# Reshaping a nanobody against V-type ATP synthase subunit F

The starting design is a 122-residue nanobody that meets its target with all three CDR loops and part of its framework. The target is V-type ATP synthase subunit F from an unclassified Candidatus Heimdallarchaeota, or possibly one domain of it.

Target sequence: MSNLESSKKAFVIGARETVRGFNLIGVPGQEVFTPEETLEKLEETLQENYSLIILSASAIIGIEDTLEHIRLENATPIIVLSDVNAKIDPRELETKFRKFIGY

Starting nanobody: QVQLVESGGGLVQAGGSLRLSCAASGSGFSIISVGWYRQAPGKQRELVAVIAVNGLTRYADSVEGRSTISSDNAKNTVYLQLSSLKPEDTAVYYCNAFAQYYDDPRRFETYWGQGTQVTVSS

The predicted pose of the binder on its target:
Amino acid sequence: MSNLESSKKAFVIGARETVRGFNLIGVPGQEVFTPEETLEKLEETLQENYSLIILSASAIIGIEDTLEHIRLENATPIIVLSDVNAKIDPRELETKFRKFIGY
Amino acid sequence: QVQLVESGGGLVQAGGSLRLSCAASGSGFSIISVGWYRQAPGKQRELVAVIAVNGLTRYADSVEGRSTISSDNAKNTVYLQLSSLKPEDTAVYYCNAFAQYYDDPRRFETYWGQGTQVTVSS
């Protein structure tokens, strides 16, 4: 059965290493480089019924106030995580992710 | 309105270097990020490098290790230093700015320069 209406999926938008880290634990994502790209991808992603959107902190530089308006206008939870500055240990990232979503 | 003027292009031999400049002017806005893009004949425009207002930079894989983007906020100018140039770097290089207007914090606009030609001879 297709699960197109499922709202259990997360999506990550951010810096390369953050997106790669989440991809390793099965979370799809999109690497962005500019605040404009972040806004464009966030708007697209909000239309796709994800249950959680993850942004890396570097991806929202300069648009923090705009992000707060978006949070108020949408039911989808949007979280901001510190960027990963070194190689990502998938176990540490998965643990952090599970703690955030309540596993 | 933001106006962007690129300079620094030209003809250079393979292995050489160039520094491209993008000078921004105008009032009533804050620059959130500045990017350099390039377009070779018959190809799609592609990102080369970007610098955000906090100094964060990112580079395309094709120029990583051979390029440096930097800013001089006193001159409202962003630089792209290209080194170890190859013939495949031949393209028109465009400066791009993402700006937020002071009088409407929900208004963002994107501006492009006219471009500067870089030609790398073998």

Numbering is sequential along each chain and follows no antibody scheme. Nothing here is tested at the bench: structures and binding effects alike are a model's predictions.

CDR1 rests on the target's Pro35 and Gly62, while CDR2 lies across its Phe33, Thr34, Ser58 and Ile61. CDR3 covers target Pro35, Glu36, Leu39, Ile63 and Thr66, and forms a salt bridge to Glu73. In the framework, the binder's Leu47 touches target Phe33 and its Asp61 pairs with target Arg16.

Each variant is built from, and compared with, the best design so far, called the parent.

## p.Ser33Ala, p.Asn54Pro and p.Leu56Asp

Q: What happens with alanine in CDR1, plus proline and aspartate in CDR2?

A: This variant is expected to be a much weaker binder. In the parent, binder Ser33, Asn54 and Leu56 touch target Pro35, Ile61 and Ser58, respectively. The variant has no reliable pose, so its contacts are unknown. Proline may strain the loop, and aspartate puts charge at a packing position, but the changes can't be judged separately.

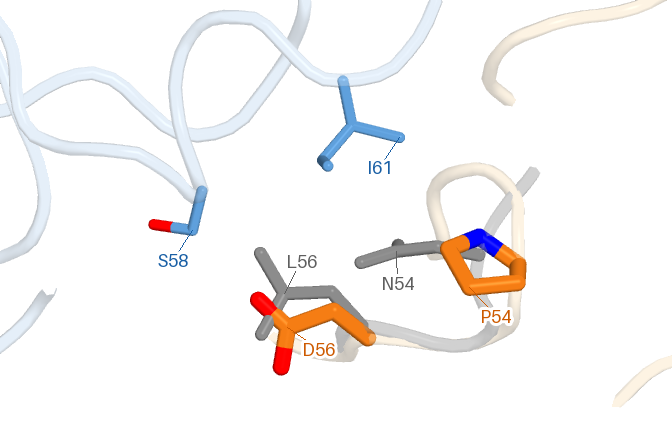
Close-up of p.Asn54Pro and p.Leu56Asp laid onto the parent's pose, with old side chains gray, new ones orange and target Ser58 and Ile61 blue. The close-ups each come from a single predicted structure, whose polar contacts are dashed; the text goes by what most predictions agree on, which may be fewer bonds.

## p.Arg58Ile and p.Phe98Tyr

Q: How does isoleucine in CDR2 fare alongside tyrosine in CDR3?

A: The pair is expected to hurt badly. The parent's Arg58 lies against target Phe33, and its Phe98 against target Pro35, Glu36 and Leu39. The model cannot place the variant confidently. Tyrosine's hydroxyl might fit poorly in that largely nonpolar patch, though isoleucine could equally be responsible.

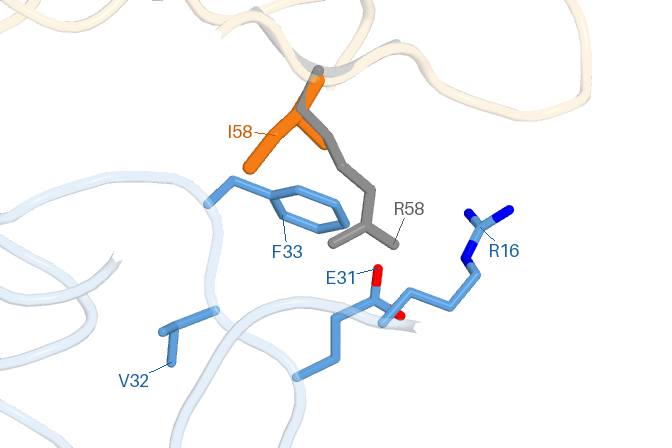
The p.Arg58Ile change overlaid on the parent's pose, near target Arg16, Glu31, Val32 and Phe33.

## p.Arg58Asn

Q: What does asparagine alone do at this CDR2 position?

A: It is expected to make a stronger binder. Like the arginine, binder Asn58 touches target Phe33, but it also hydrogen-bonds to that residue's backbone. A short amide seems well suited to a loop with an available backbone group, and removing a positive charge near target Arg16 may contribute. This variant becomes the parent.

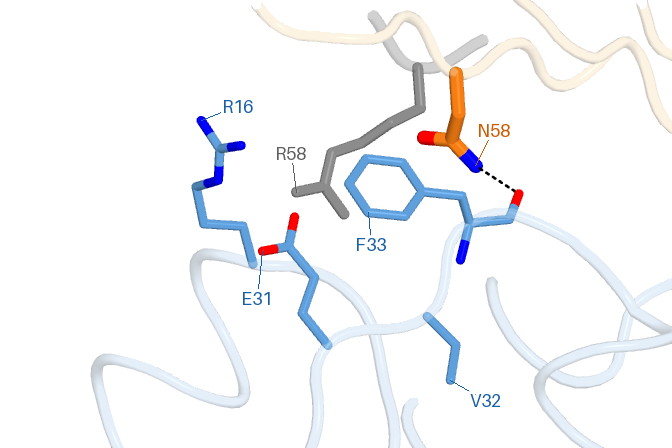
The p.Arg58Asn change beside target Arg16, Glu31, Val32 and Phe33.

## p.Ala52Leu and p.Phe108His

Q: What comes of leucine in CDR2 and histidine in CDR3?

A: Together they are expected to help. Binder Ala52 only grazes target Ile61, whereas Leu52 reaches both Ile61 and Pro35, plausibly filling a nonpolar gap. Binder His108 gives up phenylalanine's contact with target Ile63, but stays against Leu39 and Thr66 and adds a hydrogen bond to Thr66.

Elsewhere, binder Leu47 gains target Thr34 and binder Pro105 gains target Asp65, while binder Leu56 leaves target Ser58. The two changes share the credit, and both enter the parent.

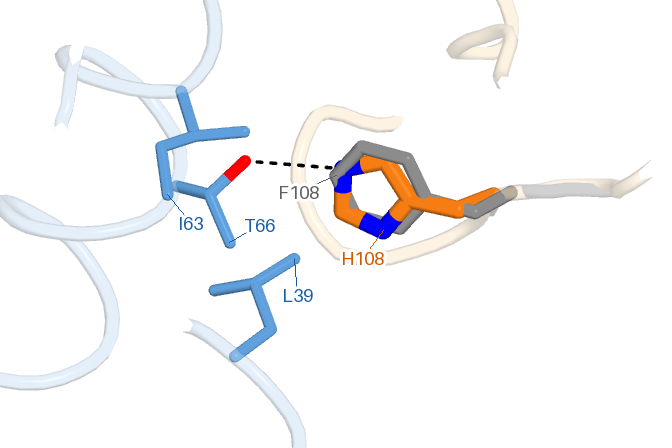
The p.Phe108His change among target Leu39, Ile63 and Thr66.

## p.Ser33Asn, p.Val53Tyr and p.Pro105Ile

Q: What follows from one change in each CDR?

A: A much weaker binder is expected. Binder Asn33 still touches target Pro35, and Tyr53 settles against target Ile61 and Gly62, which valine only brushes. Binder Ile105 keeps proline's contacts with target Asp65 and His69 and its backbone hydrogen bond to Thr66. Binder Ile32 loses target Ile63, and binder Leu47 loses target Thr34, but these small differences hardly explain the drop.

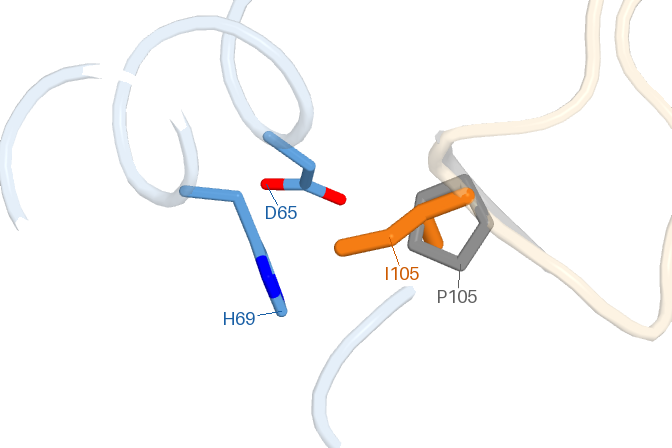
The p.Pro105Ile change near target Asp65 and His69, with the parent laid onto the variant's pose.

## p.Val53Trp, p.Asn54Pro and p.Pro105Leu

Q: What if CDR2 gains tryptophan and proline while CDR3 loses a proline?

A: These changes are expected to hurt severely. The parent's Val53 and Asn54 sit by target Ile61, and its Pro105 against target Asp65 and His69. No dependable pose emerges. Proline restricts the backbone, so adding one and removing another could reshape both loops.

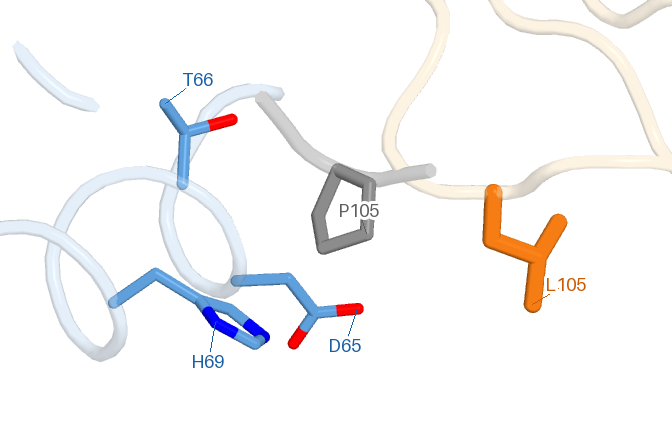
The p.Pro105Leu change overlaid on the parent's pose, by target Asp65, Thr66 and His69.

## p.Asn54Ser, p.Pro105Thr and p.His108Val

Q: How do serine in CDR2, and threonine and valine in CDR3, perform?

A: The variant is expected to be a far weaker binder, and its placement is uncertain. Valine cannot reproduce the hydrogen bond from binder His108 to target Thr66. Serine may also fall short of target Ile61, and threonine lacks the ring that binder Pro105 sets against target Asp65 and His69.

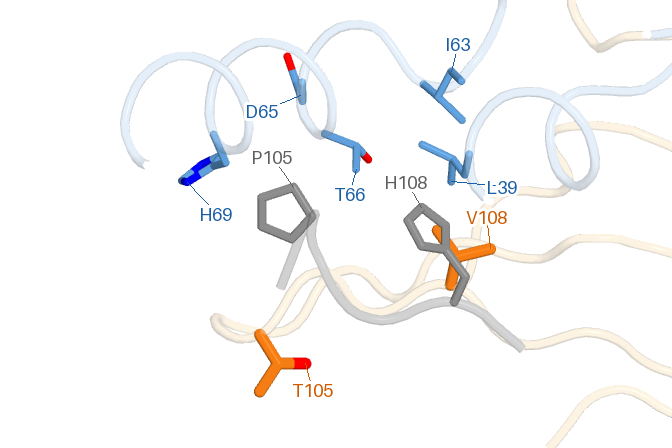
The p.His108Val and p.Pro105Thr changes on the parent's pose, with target Leu39, Ile63, Asp65, Thr66 and His69.

## p.Ile32Val, p.Asn54Tyr and p.His108Asn

Q: What about smaller residues in CDR1 and CDR3, with a larger one in CDR2?

A: The combination is expected to hurt greatly, and yields no trustworthy pose. Valine trims binder Ile32, which covers target Pro35, Gly62 and Ile63, while tyrosine adds bulk where binder Asn54 meets target Ile61. Asparagine can hydrogen-bond, but offers less surface than binder His108 to target Leu39 and Thr66. Any of these could matter.

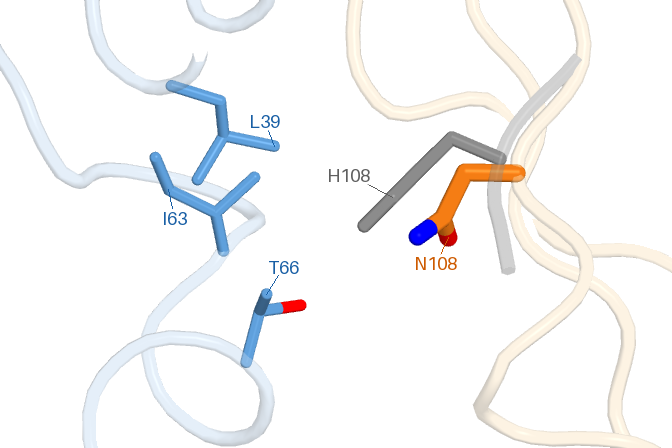
The p.His108Asn change overlaid on the parent's pose, near target Leu39, Ile63 and Thr66.

## p.Phe98Asp, p.His108Val and p.Thr110His

Q: How does CDR3 respond to aspartate, valine and histidine together?

A: Expect a much weaker binder, with no confidently modelled placement. Aspartate swaps the ring of binder Phe98 for a negative charge near target Glu36 and Leu39, probably a poor match for both. The other changes replace side chains that hydrogen-bond to the target: His108 to Thr66, and Thr110 to Glu36.

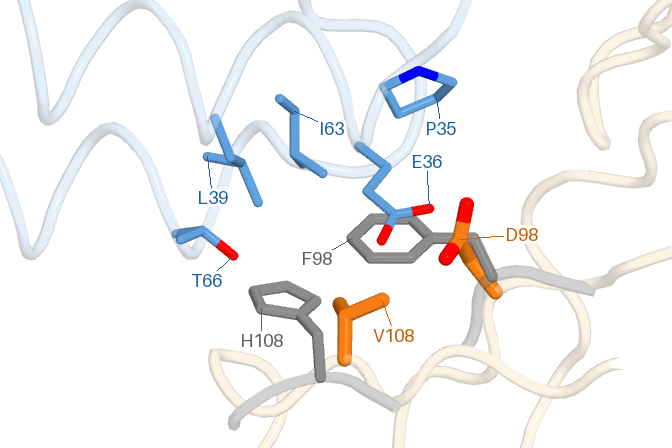
The p.Phe98Asp and p.His108Val changes on the parent's pose, with target Pro35, Glu36, Leu39, Ile63 and Thr66.

## p.Ser33Asn and p.Val53Tyr

Q: How do these CDR1 and CDR2 changes fare with binder Pro105 left in place?

A: They are again expected to hurt substantially, so the earlier drop does not require p.Pro105Ile. Binder Asn33 keeps serine's contact with target Pro35, Tyr53 lies more fully than valine on target Ile61 and Gly62, and binder Ile32 loses target Ile63. The contacts offer no clear cause, and either change, or their pairing, could be responsible.

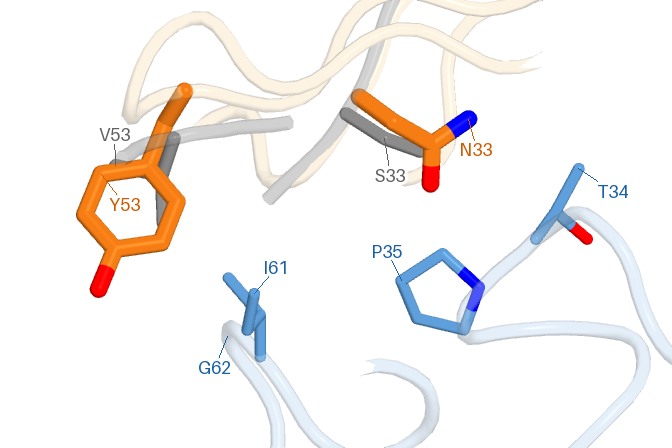
The p.Val53Tyr and p.Ser33Asn changes beside target Thr34, Pro35, Ile61 and Gly62.

## p.Val53Asp and p.Asn54Phe

Q: What do neighboring aspartate and phenylalanine do in CDR2?

A: This variant is expected to be a far weaker binder, and the model finds no convincing pose. The parent's Val53 skims target Ile61 and Gly62, and its Asn54 rests on Ile61. Aspartate may be unwelcome beside that nonpolar side chain and nearby target Glu64, or phenylalanine may crowd the loop.

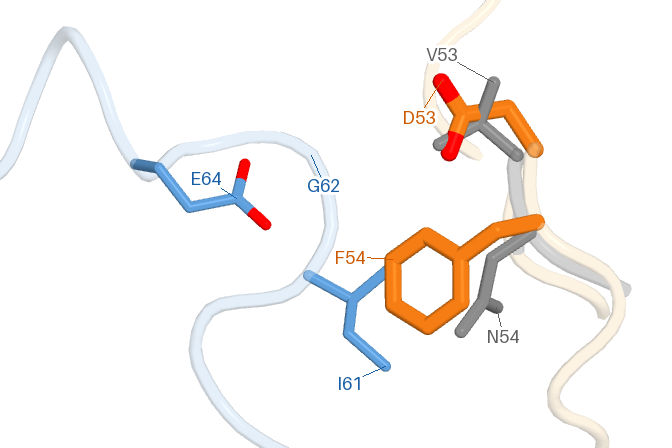
The p.Asn54Phe and p.Val53Asp changes on the parent's pose, near target Ile61, Gly62 and Glu64.

## p.Val53Leu and p.Phe98Leu

Q: What is the effect of a leucine in both CDR2 and CDR3?

A: Although both swaps stay hydrophobic, they are expected to hurt heavily. The new contacts are unresolved. Binder Val53 has only a slight hold on the target, whereas Phe98 spans target Pro35, Glu36 and Leu39. That makes the lost flat ring a plausible, though unisolated, cause.

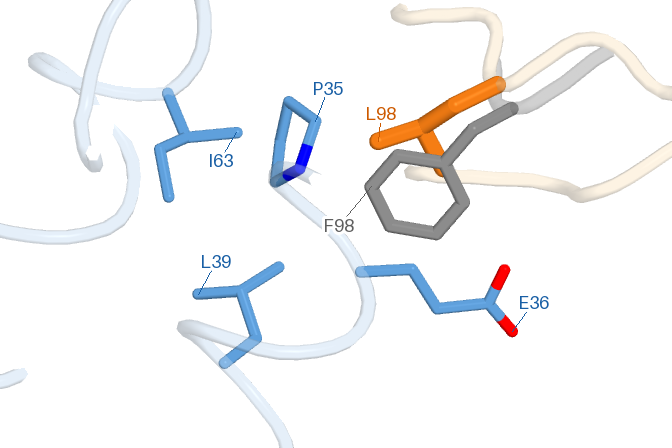
The p.Phe98Leu change with target Pro35, Glu36, Leu39 and Ile63.

## p.Ile32Trp and p.Pro105Leu

Q: How does tryptophan in CDR1 combine with leucine in CDR3?

A: The result is expected to be a much weaker binder, without a credible pose. Tryptophan may be too large for the place binder Ile32 occupies against target Pro35, Gly62 and Ile63. Leucine could also loosen the loop where binder Pro105 meets target Asp65, Thr66 and His69.

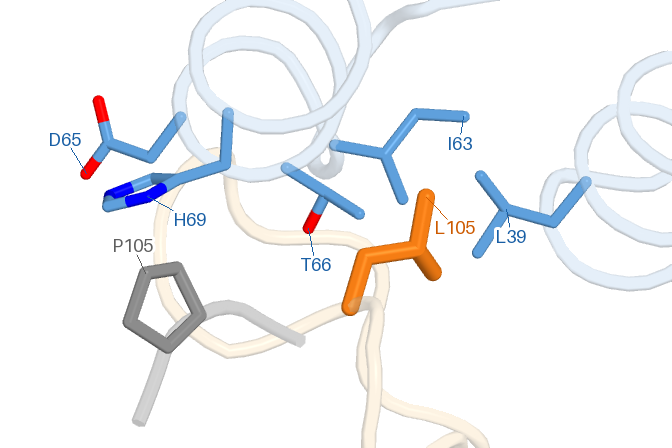
The p.Pro105Leu change on the parent's pose, with target Leu39, Ile63, Asp65, Thr66 and His69.

## p.Ile32Leu and p.Thr110Glu

Q: And leucine in CDR1, with glutamate in CDR3?

A: These are expected to hurt sharply, leaving the pose in doubt. Binder Thr110 hydrogen-bonds to target Glu36, which would probably repel a glutamate. Leucine matches binder Ile32 in size but branches differently, and may sit less well on target Pro35, Gly62 and Ile63.

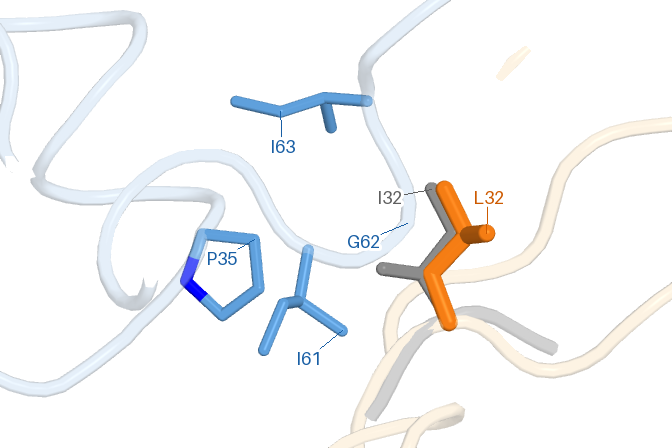
The p.Ile32Leu change overlaid on the parent's pose, by target Pro35, Ile61, Gly62 and Ile63.

## p.Leu52Ile, p.Gln100Ala and p.Arg106Lys

Q: What results from isoleucine in CDR2, with alanine and lysine in CDR3?

A: Predicted binding is about unchanged, and the parent stays. Binder Ile52 touches target Pro35 and Ile61 as leucine does. Binder Ala100 loses glutamine's hydrogen bond to target Thr66. Binder Lys106 keeps arginine's contact with target His69 and salt bridge to Glu73, but drops the bridge to Glu43. The lost bonds appear dispensable in this combination.

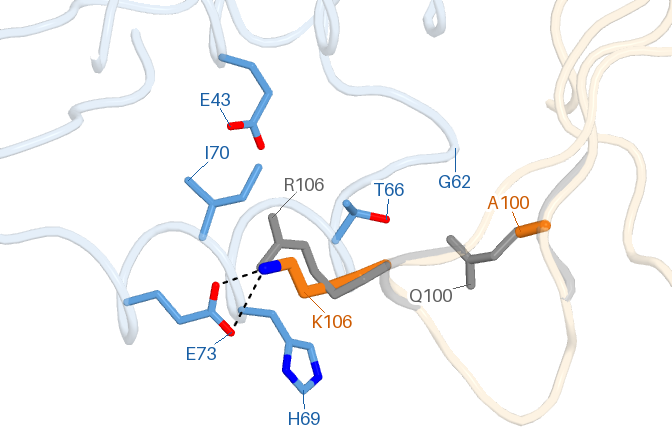
The p.Arg106Lys and p.Gln100Ala changes near target Glu43, Thr66, His69 and Glu73.

## p.Leu52Tyr, p.Arg106Lys and p.Thr110Val

Q: How does tyrosine in CDR2 work with lysine and valine in CDR3?

A: The set is expected neither to help nor to hurt appreciably, so it is not carried forward. Binder Tyr52 retains target Pro35 and Ile61, adds Thr34 and hydrogen-bonds to the Phe33 backbone. Binder Val110, lacking threonine's hydroxyl, loses the hydrogen bond to target Glu36 and scarcely reaches it. Binder Lys106 again keeps target His69 and Glu73 but not Glu43. Gains and losses may cancel.

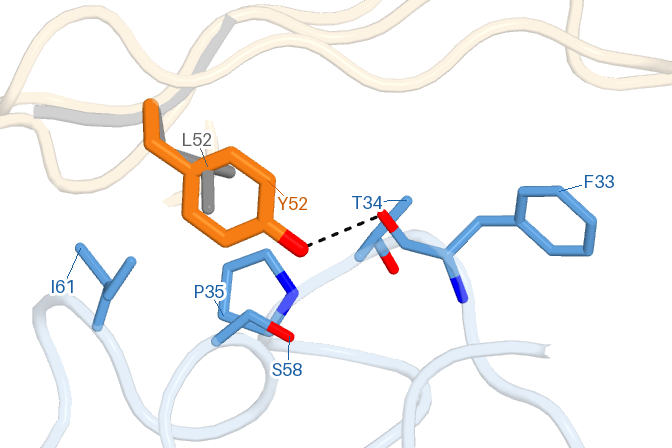
The p.Leu52Tyr change beside target Phe33, Thr34, Pro35, Ser58 and Ile61.

## p.Ser30Asp, p.Val53Tyr and p.Tyr101Arg

Q: What happens with aspartate in CDR1, tyrosine in CDR2 and arginine in CDR3?

A: This variant is expected to be a stronger binder, and all three changes are kept. Binder Tyr53 rests on target Ile61, which valine only grazes. Binder positions 30 and 101 make no lasting target contact before or after, so any effect is probably indirect.

CDR3 also resettles. Binder Arg106 gains hydrogen bonds to target His69 and, through the backbone, Thr66, while binder His108 gains one to the target's Gly62 backbone. Binder Pro105 loses target His69 and its bond to Thr66, and binder Ile32 loses target Ile63.

No single change earns the credit. Still, both earlier variants with Tyr53 also carry Asn33, which suggests that asparagine, alone or paired with the tyrosine, is their problem.

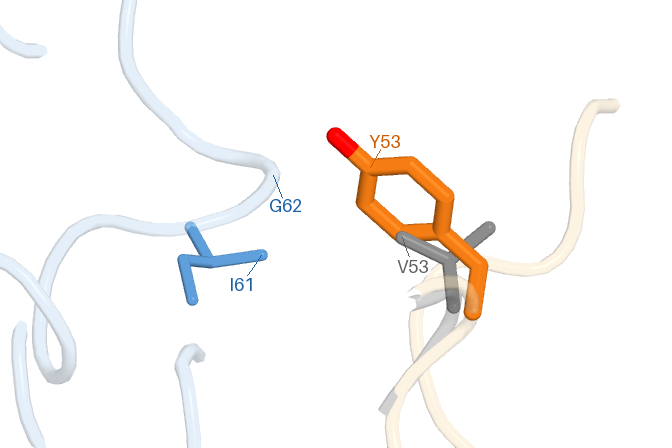
The p.Val53Tyr change near target Ile61 and Gly62, with the parent laid onto the variant's pose.

## The final design

That last variant is the best overall, combining p.Ser30Asp, p.Ala52Leu, p.Val53Tyr, p.Arg58Asn, p.Tyr101Arg and p.Phe108His. It is expected to be a much stronger binder than the starting design, though its modelled interface is only moderately confident.

Final nanobody: QVQLVESGGGLVQAGGSLRLSCAASGSGFDIISVGWYRQAPGKQRELVAVILYNGLTNYADSVEGRSTISSDNAKNTVYLQLSSLKPEDTAVYYCNAFAQRYDDPRRHETYWGQGTQVTVSS

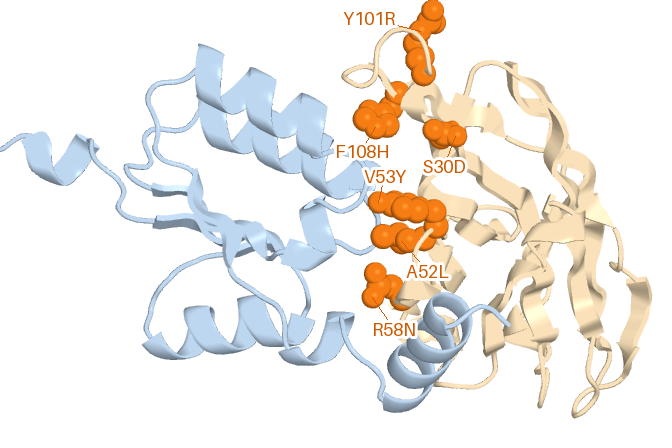
The whole final complex, with the target pale blue, the binder pale orange and side chains that differ from the start as orange spheres.

## What this target wants from a binder

The predictions favor nonpolar cover for the target's Pro35, Ile61 and Ile63, edged with hydrogen bonds. On the binder, that means Ile32 and a small Ser33 over Pro35, Phe98 across Pro35, Glu36 and Ile63, and Tyr53 and Asn54 on Ile61. Position 52 bridges target Pro35 and Ile61 with leucine, and isoleucine or tyrosine also appears tolerated.

Among polar contacts, binder Asn58 at the target's Phe33 backbone has the clearest support, being the only change tried alone. The favored design also sets binder His108 at the target's Gly62 backbone, Thr110 at Glu36 and Asp61 at Arg16. Its Pro105 and a long, basic residue at 106 follow the target helix bearing Asp65, Thr66 and His69.

The predictions disfavor acidic residues facing target Glu36, binder Asn33 together with Tyr53, and every variant that replaces binder Ile32, Asn54, Phe98 or Pro105. These warnings all come from combined changes, so they mark places for caution without proving any one residue essential.